Mutating a helical minibinder against a Ketogulonicigenium DUF4174 domain-containing protein

The surface this binder covers on the DUF4174 domain-containing protein from Ketogulonicigenium combines a helical face, neighbouring loops and part of a strand. It mixes hydrophobic side chains with acidic ones. All structures and outcomes here are computed predictions, not measurements.

Target sequence: MMTRRTAAALGLALALSMGSVFAAKAQDESPTAAAIALWQEDRTQIFDAAGLEMAELAYIARLLVIFADSPAQPQFQRQLELLAEDPEALALRDVMVITDTTPAEANAIRRQLRPRGFSLVLVEKDGRVELRKPDSWSLREIIRSIDRMPLRVQEINNALGRG

Starting binder, 67 residues: NEEIKEAIEEAQGIMRTIFKLMAKDHIMKLEAGGGEIAEDLQEAIRLLSGIYVGVRDVNEILEELNQ

Predicted structure:
Amino acid sequence: MMTRRTAAALGLALALSMGSVFAAKAQDESPTAAAIALWQEDRTQIFDAAGLEMAELAYIARLLVIFADSPAQPQFQRQLELLAEDPEALALRDVMVITDTTPAEANAIRRQLRPRGFSLVLVEKDGRVELRKPDSWSLREIIRSIDRMPLRVQEINNALGRG
Amino acid sequence: NEEIKEAIEEAQGIMRTIFKLMAKDHIMKLEAGGGEIAEDLQEAIRLLSGIYVGVRDVNEILEELNQ
């Protein structure tokens, strides 16, 4: 019983150190560089697509981009619920989750990926689009797709010393 | 060790709960059209993100002890 409160107390202590890192990084960052800094602090964060440039994310992160016609769209709500089943699964695979629910703003990511309606797009670290789904997709299926990609297979083999 | 396994399950449950709150906050910000939400709500969300990271770090230690 006491261990649960001890774990929460340790988590709170670590959170208090974040403020100084943000201050150091705020002075010279593009919106994408600022997002990368935040993502490195907590890889489960969700980012709005506005202001982000895919080229700046290359070889840093895989992208799971969730396009919707509005934040209220059922498929969008459903996709976020599915990701909540295991937030660390995508973080472990270096995936940045990005949302775009304002088609009329035509941000850089939307212009490059050119979605129609709701669209789930997975982008590999090299910038290549791996899949596009017109509906929400289970976390398990997303993970299986990532784990079959050549760069991900290589990462797993390197971690096991088989590389 | 059963106590360590229980602590891991509790930490992971806390992480899922915090993630759901942060996802709801993200949706609320999107529904506001990129406008501002209350300062104290924004502060609470920043605190929750920090708690998530801390709980994740403790969970990693617990999993290492469990092997």

The binder's first helix lies along target L80, L83 and A84 and reaches P71 and T99, while its second meets target D42, T44 and E88. Mutations are always in the binder, and each round is compared with the working design, the best one so far.

1. G54->P changes a second-helix glycine that has no lasting contact with the target. The modelled interaction gets weaker, and the variant cannot be placed reliably. Proline lacks a backbone NH and probably kinks the helix.

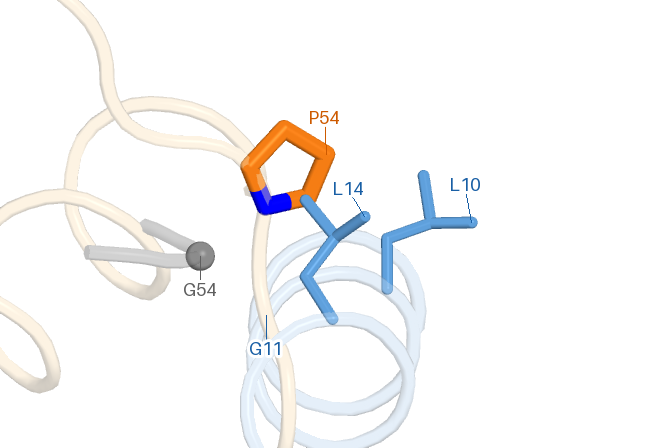
G54->P overlaid on the earlier pose near target L10, G11 and L14, with the old side chain gray, the new one orange and target residues blue. These views use one predicted model apiece and draw its polar contacts as dashes; the text goes by what most predictions agree on, which may be fewer bonds.

2. M22->K/E63->Q replaces a first-helix methionine that grazes target D42 and T44, plus a glutamate away from the interface. The pair is predicted to be highly advantageous and enters the working design. K22 forms a salt bridge with D42 and a hydrogen bond to T44, while Q63 stays out of contact. A positive charge beside the acidic loop is the likely reason, though neither mutation is tested alone.

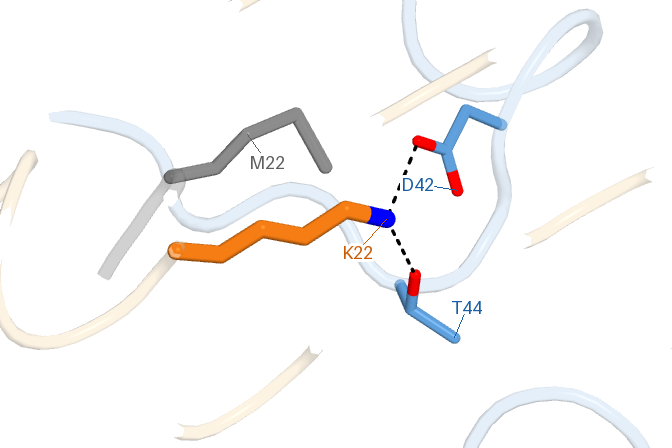
M22->K with target D42 and T44.

3. E31->I alters a first-helix residue resting against target P71. This is predicted to be very damaging, and no dependable pose emerges. Isoleucine may suit this exposed spot less well than glutamate, but the contacts do not settle the cause.

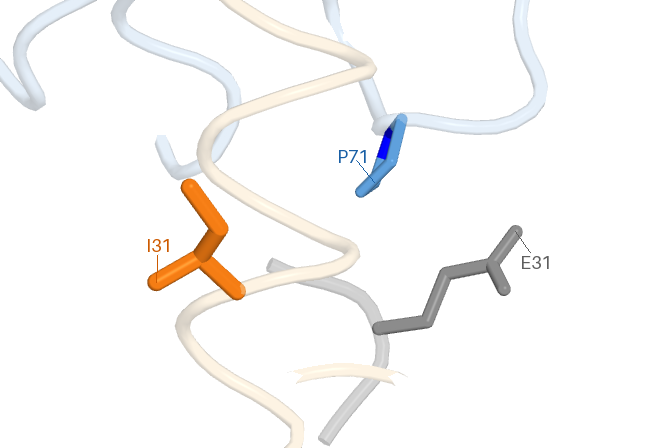
E31->I overlaid on the earlier pose, with target P71.

4. S49->I swaps out the second-helix serine that hydrogen-bonds to target D42. The modelled interaction gets much weaker. I49 finds no stable partner, the binder shifts, and its F19 and Y52 both leave target T44. A bulky side chain with no hydroxyl seems a poor neighbour for the aspartate.

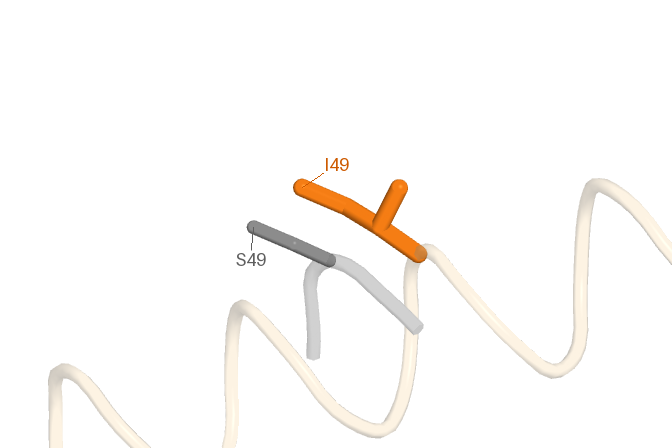
S49->I, with the old binder overlaid on the new pose.

5. L30->M/Y52->R changes a leucine touching target P71 and F76, and a tyrosine that lies against target T44 and E88 and hydrogen-bonds to the latter. The combination is predicted to be strongly deleterious. M30 retains only P71, and R52 engages nothing steadily despite the acidic residues nearby. Either loss could be responsible.

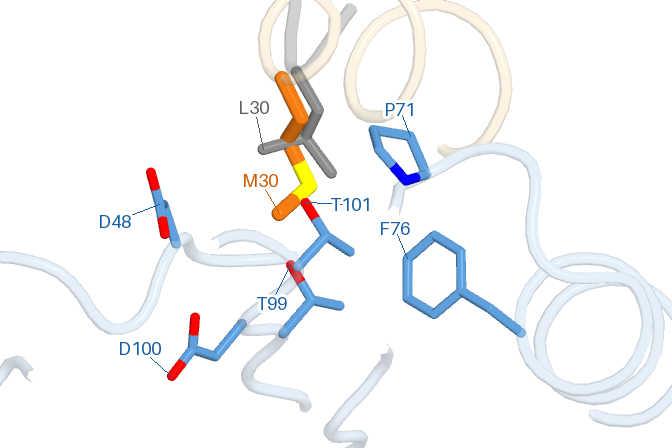
L30->M with target P71, F76 and nearby residues.

6. R16->E/I27->V affects two first-helix residues, which contact target E85 and L80 respectively. Together they are predicted to be harmful. E16 sits against A84 instead, and V27 only brushes L80 and its surroundings. Charge repulsion from E85 and looser hydrophobic packing are both plausible causes.

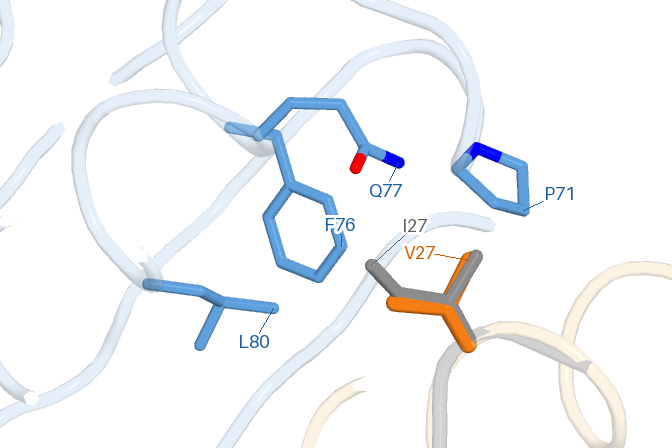
I27->V with target P71, F76, Q77 and L80.

7. R16->V/A23->G replaces the arginine beside target E85 and a first-helix alanine against target L80. The modelled interaction gets far weaker, leaving the binder's position uncertain. Both new residues favor helices less than the old ones, so the first helix may suffer along with its contacts.

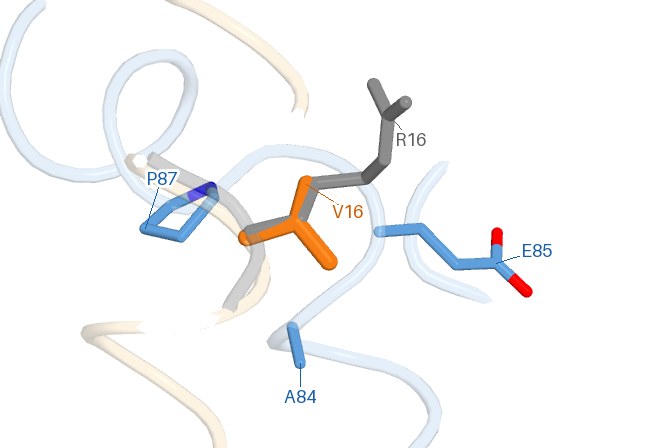
R16->V with target A84, E85 and P87.

8. K22->L/G50->P exchanges the lysine bonded to target D42 and T44, and a second-helix glycine with no regular partner. The prediction is that this is severely damaging, and it yields no trustworthy pose. Leucine cannot form the salt bridge, but a mid-helix proline might explain the result by itself.

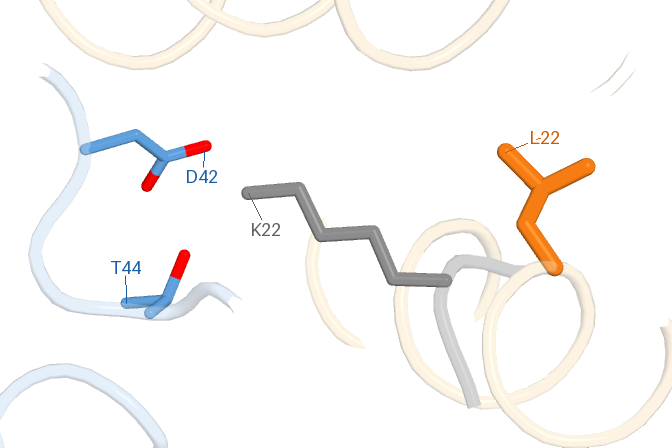
K22->L overlaid on the earlier pose, with target D42 and T44.

9. E60->L changes a second-helix glutamate that stays clear of the target. It is predicted to be neutral and is not carried forward. L60 also stays clear, which probably explains the tolerance, although a few contacts elsewhere rearrange.

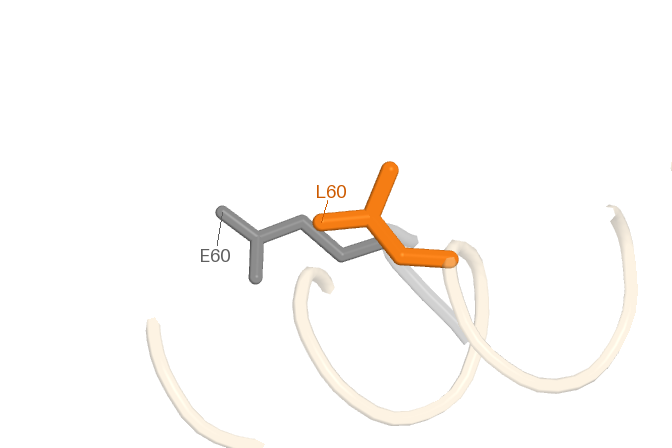
E60->L, with the old binder overlaid on the new pose.

10. Y52->F removes just the hydroxyl from the tyrosine that contacts target T44 and hydrogen-bonds to target E88. That is predicted to be very harmful. F52 only skims E88 and no longer rests on T44, suggesting that the hydrogen bond holds the ring in place.

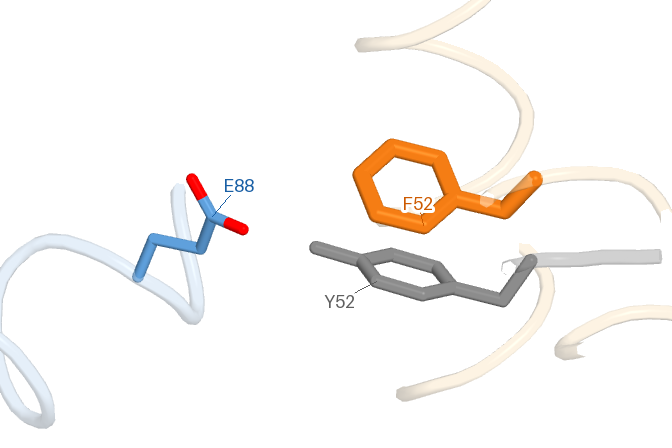
Y52->F with target E88, the old binder overlaid on the new pose.

11. H26->L replaces a first-helix histidine nestled against target I46, F47, D48 and T99, with a hydrogen bond to T99. The modelled interaction gets much weaker, and no pose is convincing. Leucine offers hydrophobic bulk but cannot make that bond.

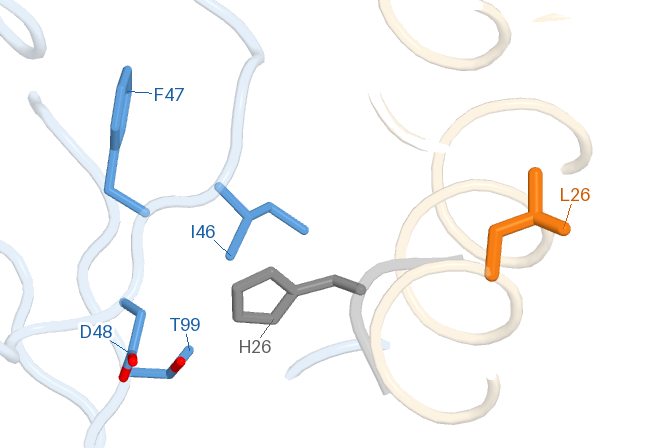
H26->L overlaid on the earlier pose, with target I46, F47, D48 and T99.

12. H26->M puts a flexible side chain in place of the same histidine, the partner of target T99. It is predicted to be strongly deleterious, again without a reliable placement. Flexibility apparently cannot stand in for a flat, polar ring.

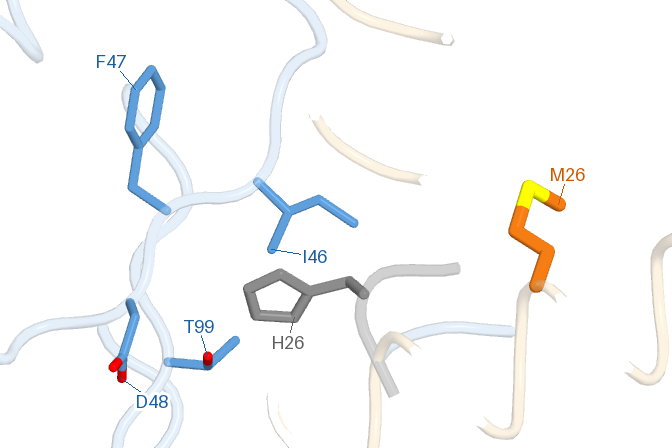
H26->M overlaid on the earlier pose, with target I46, F47, D48 and T99.

13. H26->F/Y52->P changes the residues that hydrogen-bond to target T99 and E88. The pair is predicted to be highly damaging, and the binding position becomes unclear. Neither new side chain can make those bonds, and proline probably distorts the second helix, so phenylalanine cannot be judged separately.

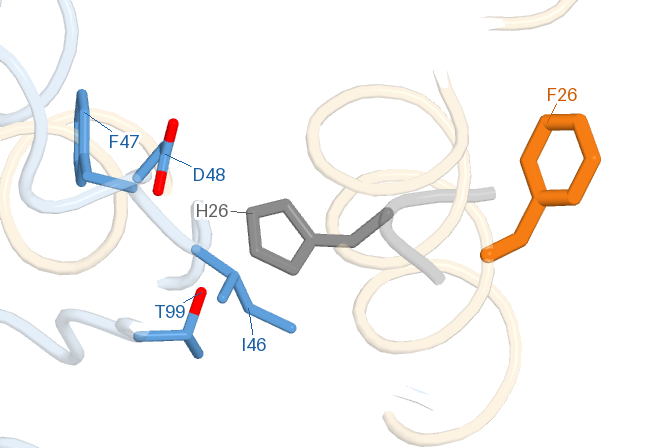
H26->F overlaid on the earlier pose, with target I46, F47, D48 and T99.

14. M15->Q alters a first-helix methionine in marginal contact with target P87 and E88. The modelled interaction gets much stronger, and Q15 joins K22 and Q63 in the working design. Its own contacts remain marginal, while binder I27 gains target Q77 and binder H26 loses some packing. A polar amide may suit this acidic rim better, but the contacts do not explain so large a gain.

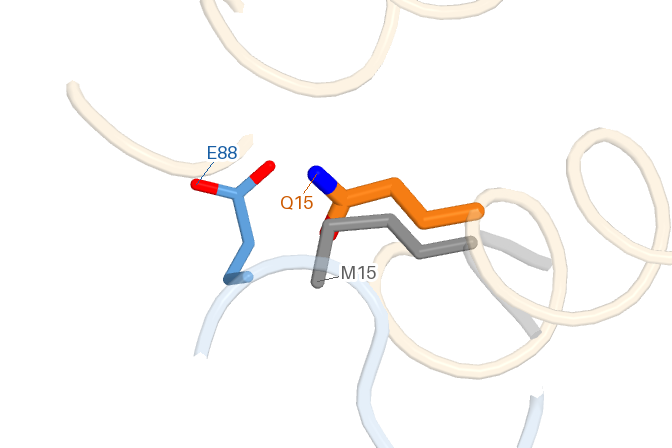
M15->Q with target E88.

15. R16->I changes only the arginine lying against target E85. It is predicted to be very harmful. I16 makes just glancing contact with A84, E85 and P87, and although binder Q15 gains a hydrogen bond to target E88, binder S49 loses its bond to target D42. All three replacements tried here lack arginine's reach and positive charge, which probably suit E85.

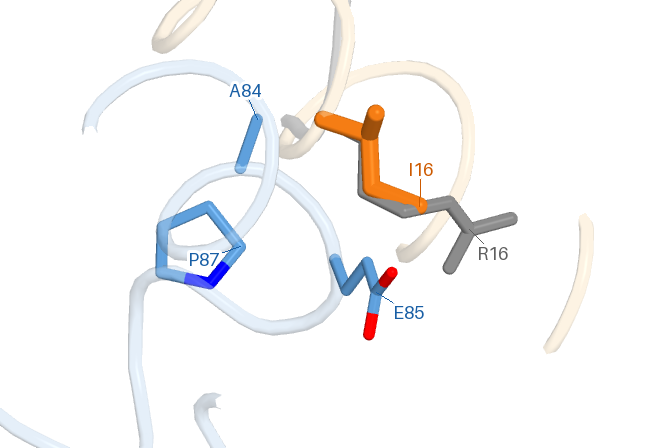
R16->I with target A84, E85 and P87.

16. K22->R/Y52->I replaces the lysine paired with target D42 and T44, and the tyrosine now touching target T44, P87 and E88. The modelled interaction gets far weaker. R22 keeps the salt bridge and adds contacts with Q45 and the T44 backbone, whereas I52 hardly reaches the target. Given round 10, losing the tyrosine is the likelier cause, though arginine is never tested alone.

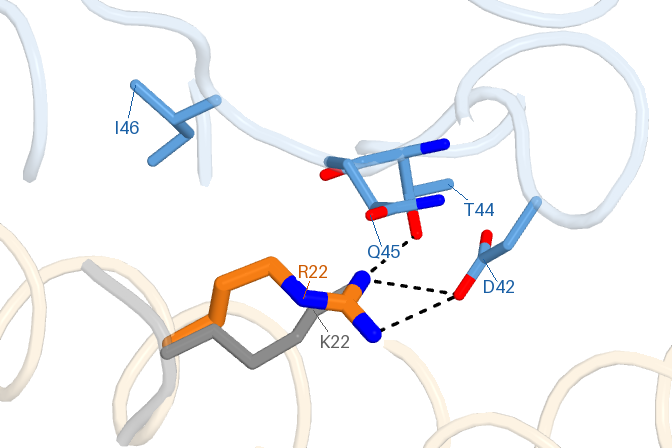
K22->R with target D42, T44, Q45 and I46.

The best design overall comes from round 14 and carries M15->Q/M22->K/E63->Q. Its interface is modelled with confidence, and its predicted interaction is much stronger than that of the starting binder.

Final binder: NEEIKEAIEEAQGIQRTIFKLKAKDHIMKLEAGGGEIAEDLQEAIRLLSGIYVGVRDVNEILQELNQ

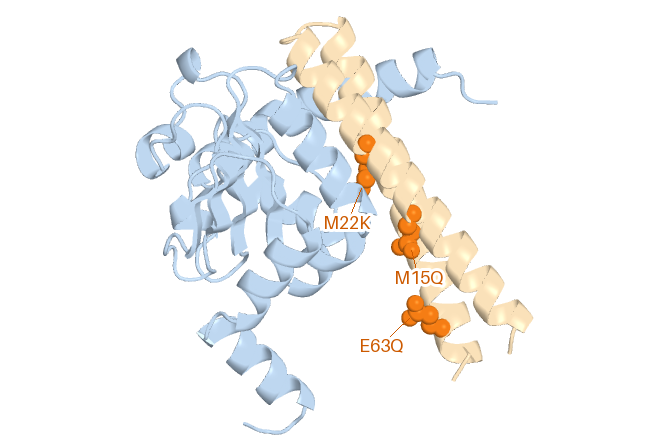
The final complex, with the target pale blue, the binder pale orange and the mutated side chains as orange spheres.

For this target, the predictions favor a hydrophobic centre bordered by well-placed polar groups. In the centre, binder F19 covers target T44, I46, L83, A84 and P87, binder I27 meets target Q77 and L80, and binder L30 meets target P71 and F76. This part rests mainly on modelled contacts, since F19 is never mutated and the other two change only in pairs.

Around that centre, the best-supported choices are histidine at 26 for target T99, tyrosine at 52 for target E88, a small hydroxyl at 49 for target D42, arginine at 16 beside target E85 and glutamate at 31 by target P71. The predictions also prefer glutamine to methionine at 15 and, with less direct evidence, a positive charge at 22 facing target D42. They argue against prolines in the second helix and against trading these polar interface residues for hydrophobic ones.